User: I'd like to understand what makes a nanobody better against one target, a tyrosine-protein kinase HCK-like protein from the acorn worm Saccoglossus kowalevskii. The sequence may be a single domain of it.
Target: GRLPVRWMAPESILDGVYTNKSDVWSCGIVLWEIETLGGVPYNAMSTQEVIESVQHGYRMPRPDKCHQDMFSAMELCWADNPERRPTFQKLTKILQVILDGDK
Starting nanobody: QVQLQESGGGLVQAGGSLRLSCAASGRGVRNFAMGWFRQAPGKEREFVAAIDWNGDDTNYADSVKGRFTISRDNAKNTVYLQMNSLKPEDTAVYYCAAGFDASTPDFFIYWGQGTQVTVSS

Folding the sequences together gives this model.
Amino acid sequence: GRLPVRWMAPESILDGVYTNKSDVWSCGIVLWEIETLGGVPYNAMSTQEVIESVQHGYRMPRPDKCHQDMFSAMELCWADNPERRPTFQKLTKILQVILDGDK
Amino acid sequence: QVQLQESGGGLVQAGGSLRLSCAASGRGVRNFAMGWFRQAPGKEREFVAAIDWNGDDTNYADSVKGRFTISRDNAKNTVYLQMNSLKPEDTAVYYCAAGFDASTPDFFIYWGQGTQVTVSS
Repeated sequence: GRLPVRWMAPESILDGVYTNKSDVWSCGIVLWEIETLGGVPYNAMSTQEVIESVQHGYRMPRPDKCHQDMFSAMELCWADNPERRPTFQKLTKILQVILDGDK
Repeated sequence: QVQLQESGGGLVQAGGSLRLSCAASGRGVRNFAMGWFRQAPGKEREFVAAIDWNGDDTNYADSVKGRFTISRDNAKNTVYLQMNSLKPEDTAVYYCAAGFDASTPDFFIYWGQGTQVTVSS
């Protein structure tokens, strides 16, 4: 189909499961896009390569200009177990901590 | 980006007290929650205590409530763990950690090297 695979959590791709936690995964991908000024997630990989690699633990590396705390936030969003991903309320607090540290 | 250095570990008799310190440095360190975790031989690392960036919110594992107190001195970027009424089961390597939220142990992202605490019977 024409599913937005590069933004989808593994459980959404594999099982069609969509939850607030799968949305948090997608938010992590959007954070990566912001930090790369509009980069294409998994740019060097075909759609089939993305599906297979992400299921087996592959994650995009930290972008060049991305500080470690922001990348750690992305990694939390991309936890394989959805229960270990932050809720949106927690993600908001995480981002506030990061932004306040930049000042 | 954040560096953590623990001190204050050692050997102490059951019923005694010990104070651990953790000096923190690096970008944005004042804005992080700070915490202590511990790992006994053959066991998984477990949460001990955490404190938010401004000191208002604390969180303690049930096993240490009433005996341990976490505090922080933001002028020195240092967090402390006062451990009273120590028991042999408190024996472990104690790790200082920094993270996004004092209430969520999984969100601690920076770690120190650890300091050994041994409580003899």
Where does the binder sit?

Reply: Mostly on helical parts of the target, using CDR1 and CDR3. Numbers simply count along each chain, so they are not an antibody scheme. Poses and outcomes alike are a structure prediction model's presumably reasonable guesses, not measurements.

The site has three characters. Target Asp69 and Asp102 are acidic, and the binder's Arg27 pairs with both. Target Leu76, Ile94, Val97 and Ile98 are greasy, and the binder's Phe100 and Phe107 cover much of that surface. Target Arg84, Lys90 and Lys93 are basic and face the binder's Asp106 and Asp101.

User: Take p.Asn31Met in CDR1 with p.Phe100Ile and p.Phe107His in CDR3. Is predicted binding increased, decreased or unchanged?

Reply: Decreased, by a large margin in the predictions, so the starting design remains the working design. Asn31 hydrogen-bonds to the backbone of target Asp100, Phe100 fills the greasy patch, and Phe107 lies against target Leu76, Pro86, Lys90 and Ile94. The variant has no reliable pose, so its new contacts can't be read. Losing two aromatic rings from a greasy surface probably hurts, but the three changes can't be separated.

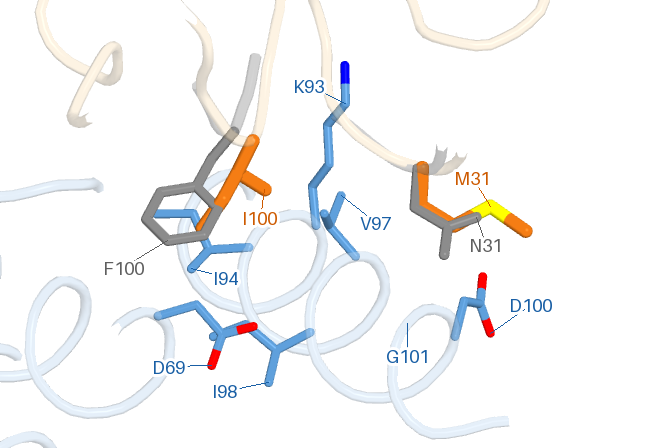
Close-up of p.Asn31Met and p.Phe100Ile laid onto the earlier design's pose, with old side chains gray, new ones orange, and target residues including Asp69, Ile94, Val97 and Asp100 blue. Each close-up shows one of several predicted models, with close polar atoms joined by dashes; the text counts only contacts that most of the models share.

User: Next, p.Arg27Lys in CDR1, with p.Phe107Tyr and p.Tyr110Val in CDR3. If this variant were built, would it beat the working design?

Reply: Probably not; it is predicted to fall far short, and the working design stands. Arg27 hydrogen-bonds to target His67 and forms salt bridges with Asp69 and Asp102. Phe107 covers its greasy patch, while Tyr110 only grazes target Gln68 and Asp69. The model offers no trustworthy placement for the replacements. Lysine keeps the positive charge, so charge alone doesn't explain the drop, and no single change can be blamed.

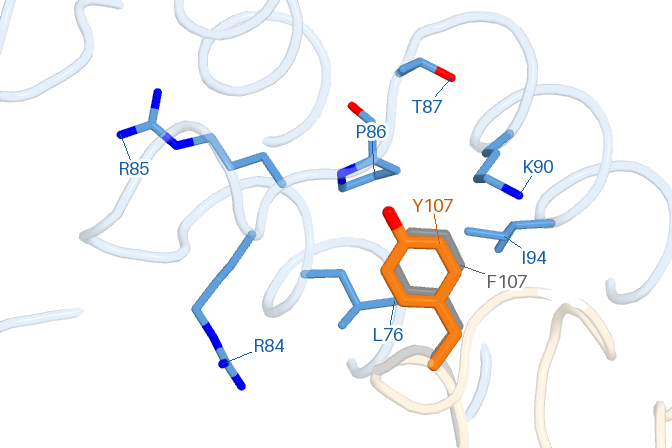
Close-up of p.Phe107Tyr near target Leu76, Pro86, Lys90 and Ile94.

User: Now p.Phe32Tyr in CDR1 and p.Ile109His in CDR3. Does the pair reduce affinity for the target?

Reply: Yes, modelled affinity seems to fall sharply, and neither change is kept. Phe32 starts out against target Val97; Tyr32 instead packs on and hydrogen-bonds to Asp69. Ile109 touches Asp69 and Ser72; His109 keeps Ser72 and hydrogen-bonds to Asp69. The binder's Tyr110 also gains a hydrogen bond to Asp69. Perhaps the added polarity costs more greasy contact than the new hydrogen bonds repay, though the pair can't be untangled.

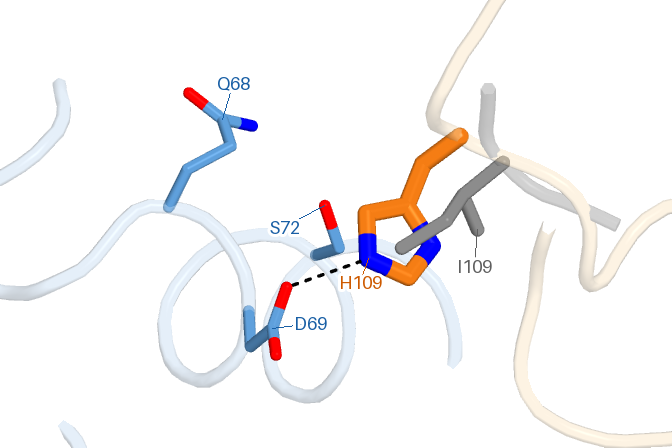
Close-up of p.Ile109His beside target Gln68, Asp69 and Ser72.

User: Consider p.Arg27Trp alone. Does it weaken or strengthen binding?

Reply: It weakens it, with a large predicted loss, so Arg27 stays. This one isolates the position. Arg27 holds target His67 by a hydrogen bond and Asp69 and Asp102 by salt bridges; Trp27 has no dependable pose. Tryptophan is big but uncharged, so it can't replace those salt bridges, which likely explains much of the loss.

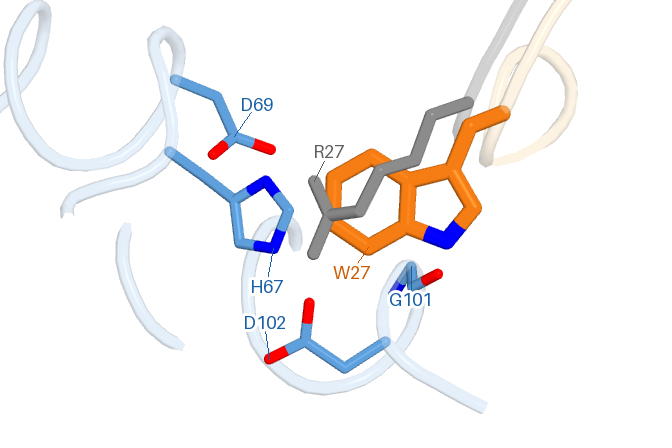
Close-up of p.Arg27Trp near target His67, Asp69, Gly101 and Asp102.

User: And p.Gly28Trp, the neighbouring CDR1 position. Should it be considered a gain-of-binding variant?

Reply: No, it is predicted to lose a great deal of binding, and the working design keeps Gly28. The glycine merely brushes target Gly101, whereas Trp28 packs against it. Elsewhere, the binder's Asn31 loses its hydrogen bond to the backbone of Asp100, and Phe100 loses Val97. The likely reason is bulk: one new contact arrives while established neighbours are disturbed.

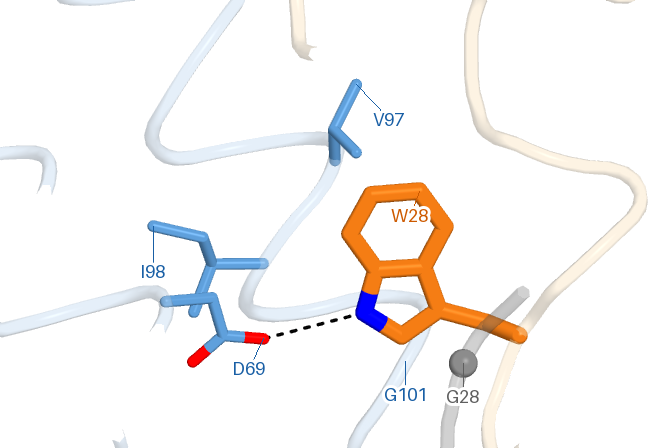
Close-up of p.Gly28Trp near target Asp69, Val97, Ile98 and Gly101.

User: What about p.Arg27Asn in CDR1 with p.Asp106Asn and p.Ile109Leu in CDR3: would that be an affinity-maturing change?

Reply: No, it is expected to erode affinity heavily, and nothing carries forward. Arg27 pairs with target Asp69 and Asp102, Asp106 forms a salt bridge with target Arg84, and Ile109 packs on Asp69 and Ser72. None of the replacements is placed with confidence. Both asparagines are neutral, so charge pairing is probably lost at two places, but the share of each change is unknown.

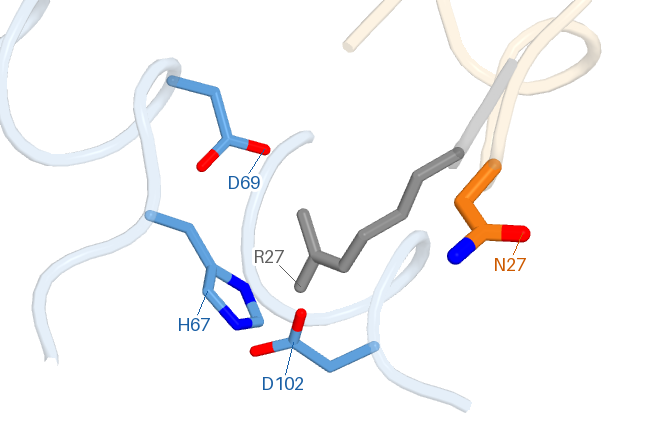
Close-up of p.Arg27Asn laid onto the earlier design's pose, with target His67, Asp69 and Asp102.

User: Classify p.Gly28Ile in CDR1 with p.Phe100Leu and p.Tyr110Glu in CDR3: increased, decreased or unchanged?

Reply: Decreased, again by a wide predicted margin; the working design is untouched. Gly28 only brushes target Gly101, Phe100 spans Asp69, Leu76, Ile94, Val97 and Ile98, and Tyr110 grazes Gln68 and Asp69. The new side chains have no clear positions. Glu110 would bring a negative charge near the acidic Asp69, a plausible problem, but the other two changes may matter as much.

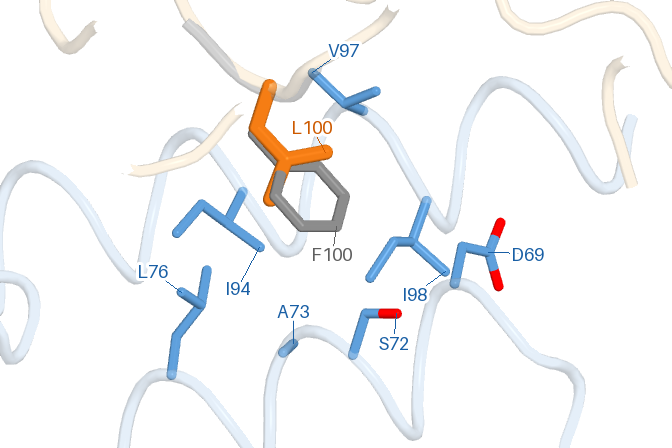
Close-up of p.Phe100Leu laid onto the earlier design's pose, with target Leu76, Ile94, Val97 and Ile98 among the residues drawn.

User: Now p.Asn31Tyr alone, in CDR1. Would it beat the working design at binding the target?

Reply: Most likely, yes; it is predicted to be better and becomes the working design. Asn31 packs on target Asp100 and hydrogen-bonds to its backbone. Tyr31 still packs there, but that hydrogen bond is gone. The larger aromatic side chain may offer more contact surface, enough to outweigh the loss.

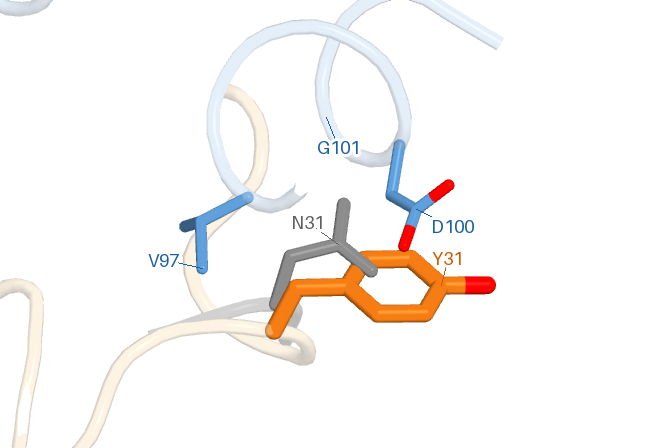
Close-up of p.Asn31Tyr near target Val97, Asp100 and Gly101.

User: On that design, p.Ser103Asp and p.Ile109Val, both in CDR3. Do they reduce affinity?

Reply: No, modelled affinity seems to increase, and both changes are kept. Ser103 hydrogen-bonds to target Lys90, while Asp103 only skims it. Ile109 packs on Asp69 and Ser72; Val109 packs on Ser72 and Leu76. The binder's Tyr110 gains a hydrogen bond to Asp69, though Phe100 no longer packs on that residue. Valine's contact with greasy Leu76 may help, but the two changes came together, so credit is shared.

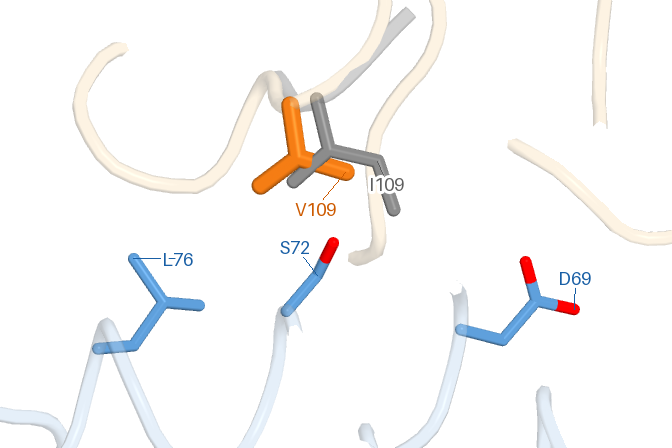
Close-up of p.Ile109Val beside target Asp69, Ser72 and Leu76.

User: Then p.Trp53Ser and p.Asn54Ser in CDR2, with p.Asp106Tyr in CDR3. Weaker or stronger?

Reply: Stronger, according to the predictions, and all three join the working design. Positions 53 and 54 have no steady target contact before or after, so the contacts don't show what they contribute. Asp106 forms a salt bridge with target Arg84; Tyr106 packs on that arginine instead. Tyr31 also gains contact with Gly101. Aromatic rings often pack well on arginine, which may make up for the lost charge pair, but the effect isn't isolated.

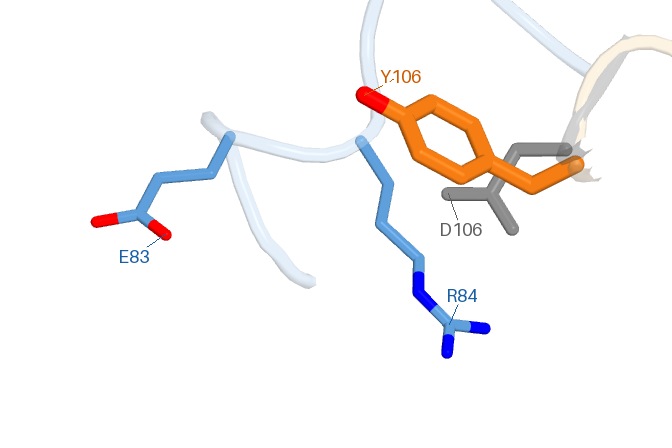
Close-up of p.Asp106Tyr near target Glu83 and Arg84.

User: Take p.Phe100Leu, p.Asp103Glu and p.Tyr110Leu, all in CDR3. Is this a gain-of-binding variant?

Reply: No, it is predicted to lose binding badly, so the working design holds. Phe100 now packs on target Ser72, Leu76, Ile94, Val97 and Ile98, and Asp103 skims Lys90. Tyr110 packs on Gln68 and hydrogen-bonds to both the backbone and side chain of Asp69. The replacements can't be placed reliably. Leucine's side chain can't hydrogen-bond, so Tyr110's role is probably lost, yet the other changes could contribute.

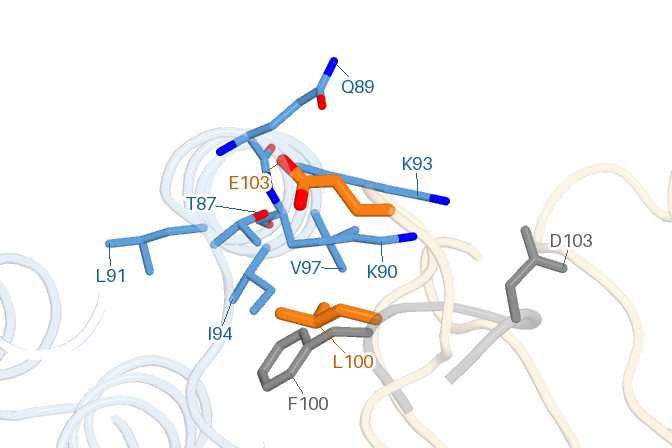
Close-up of p.Phe100Leu and p.Asp103Glu laid onto the earlier design's pose, with target Lys90, Ile94 and Val97 among the residues drawn.

User: And p.Gly28Gln in CDR1 with p.Thr104Ile and p.Tyr106Lys in CDR3: affinity-maturing?

Reply: No, it is expected to erode affinity by a large amount, and none of it is adopted. Gly28 brushes target Gly101, Thr104 brushes Lys90, and Tyr106 packs on Arg84. No new contact can be read with confidence. Lys106 would set positive charge near the positive Arg84, so repulsion is a fair suspicion, though not an isolated cause.

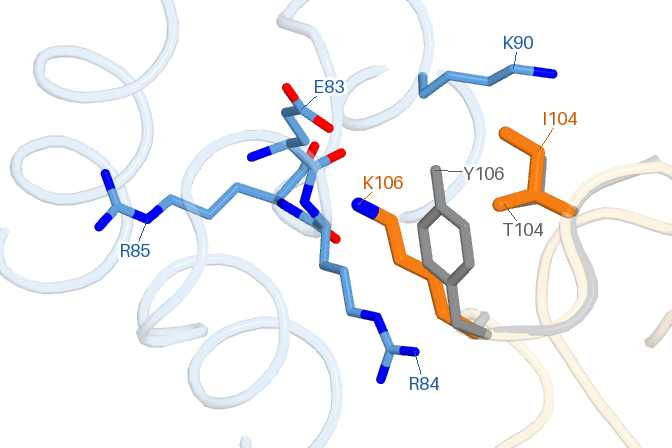
Close-up of p.Thr104Ile and p.Tyr106Lys laid onto the earlier design's pose, with target Glu83, Arg84, Arg85 and Lys90.

User: How would you classify p.Phe32Tyr in CDR1 with p.Phe100Leu and p.Phe107Tyr in CDR3?

Reply: Decreased, with a large predicted drop; the working design keeps all three phenylalanines. Phe32 packs on target Asp69 and Val97, Phe100 on the greasy patch from Leu76 to Ile98, and Phe107 on Leu76, Pro86, Lys90 and Ile94. The variant's own contacts are too uncertain to describe. Two added hydroxyls and one lost ring make a mostly greasy surface less well matched, perhaps, but the changes remain entangled.

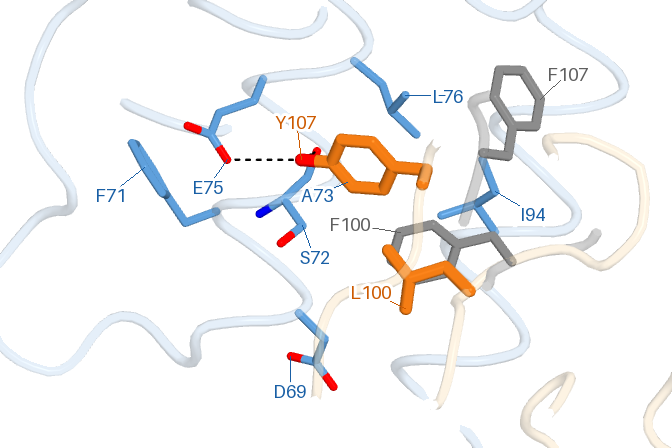
Close-up of p.Phe100Leu and p.Phe107Tyr near target Ser72, Leu76 and Ile94, among others.

User: Try p.Phe107Tyr by itself. Would it beat the working design?

Reply: Probably not; it is predicted to fall short, plainly though not drastically, and Phe107 stays. Tyr107 touches the same four target residues: Leu76, Pro86, Lys90 and Ile94. The losses are elsewhere: the binder's Asp101 gives up its salt bridge with Lys93, and Val109 its contact with Leu76. Tyrosine's extra polar hydroxyl may fit this largely greasy spot poorly and unsettle its neighbours.

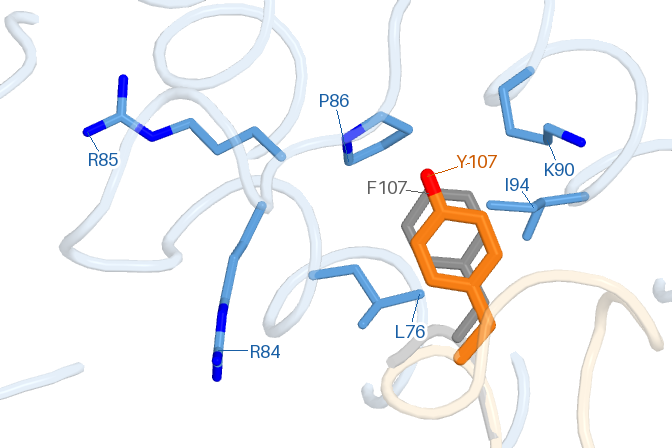
Close-up of p.Phe107Tyr near target Leu76, Pro86, Lys90 and Ile94.

User: Does p.Arg27Lys in CDR1, with p.Tyr106Ala and p.Val109Ala in CDR3, reduce affinity?

Reply: Yes, modelled affinity seems to drop a long way, and the working design is unchanged. Arg27 now hydrogen-bonds to target His67 and forms a salt bridge with Asp102. Tyr106 packs on Arg84, and Val109 on Ser72 and Leu76. The new residues lack a confident position. Alanine is small, so both substitutions probably give up contact surface; whether lysine also hurts can't be told.

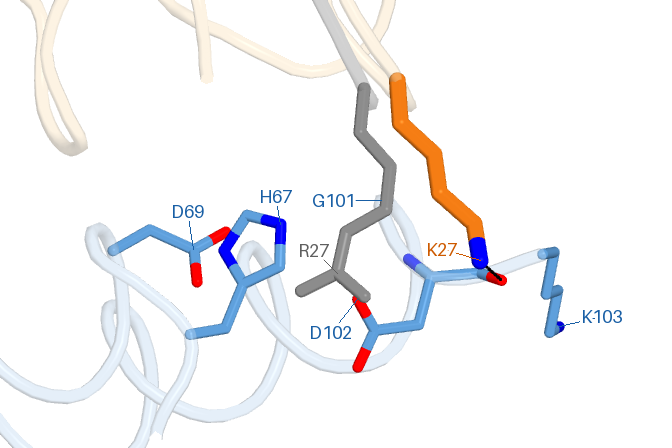
Close-up of p.Arg27Lys near target His67, Asp69 and Asp102, among others.

User: And p.Tyr31Asp in CDR1 with p.Asp103Gly in CDR3: weaker or stronger?

Reply: Weaker, by a large predicted margin, and neither change is accepted. Tyr31 packs on target Asp100 and Gly101; Asp31 touches only Asp100, with like charges close together. Gly103 has no steady contact where Asp103 skimmed Lys90. The binder's Asp101 also loses its packing on Lys90 and its salt bridge with Lys93. Repulsion at Asp100 is a likely contributor, but the pair was changed together.

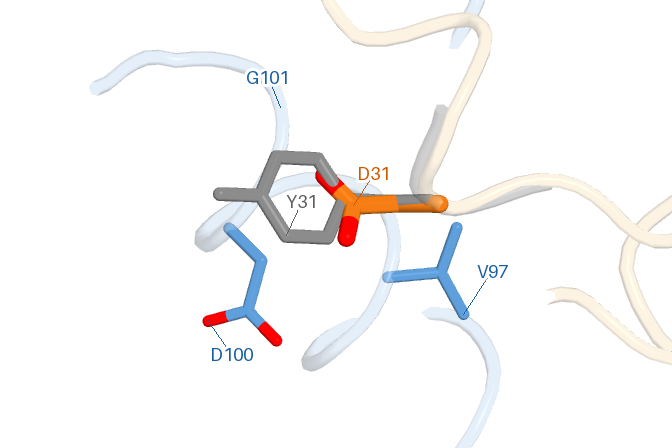
Close-up of p.Tyr31Asp near target Val97, Asp100 and Gly101.

User: Those are all the changes. Which design is best overall?

Reply: The one carrying p.Asn31Tyr, p.Ser103Asp, p.Ile109Val, p.Trp53Ser, p.Asn54Ser and p.Asp106Tyr. It is predicted to be far better than the start, with a confident modelled interface, though whether it really binds is unknown.
Final nanobody: QVQLQESGGGLVQAGGSLRLSCAASGRGVRYFAMGWFRQAPGKEREFVAAIDSSGDDTNYADSVKGRFTISRDNAKNTVYLQMNSLKPEDTAVYYCAAGFDADTPYFFVYWGQGTQVTVSS

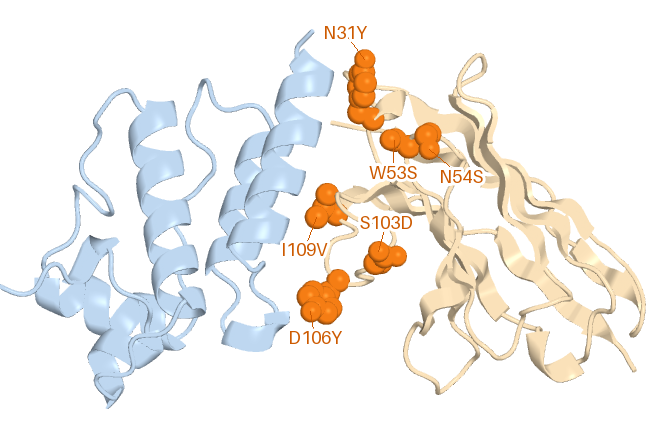
The whole final complex, with the target pale blue, the binder pale orange, and side chains that differ from the start shown as orange spheres.

User: So what does this target want from a binder?

Reply: The predictions favor a positive arginine at binder position 27, facing target His67 and Asp102. Tryptophan alone fails there; lysine and asparagine appear only in losing combinations.

They favor phenylalanine at 107, where tyrosine alone is worse. Phenylalanine also looks best at 100, over target Leu76, Ile94, Val97 and Ile98, and at 32, but their replacements were never tested alone.

At 31, tyrosine beats asparagine on its own, and an acid beside target Asp100 looks unwise. At 28, keep glycine: tryptophan alone is costly.

Around target Arg84, Tyr106 belongs to a winning set, while lysine, alanine and asparagine sit in losing ones. Val109, against Ser72 and Leu76, and Asp103, near Lys90, rose together, so their separate worth is open. Keeping Tyr110 for Asp69 and Asp101 for Lys90 and Lys93 also seems sensible, though Asp101 was never changed.

In short, match charge at the edges, keep aromatic rings over the greasy middle, and avoid like charges, bulk at 28, and trading large side chains for small ones. More hydrogen bonds don't guarantee a better prediction.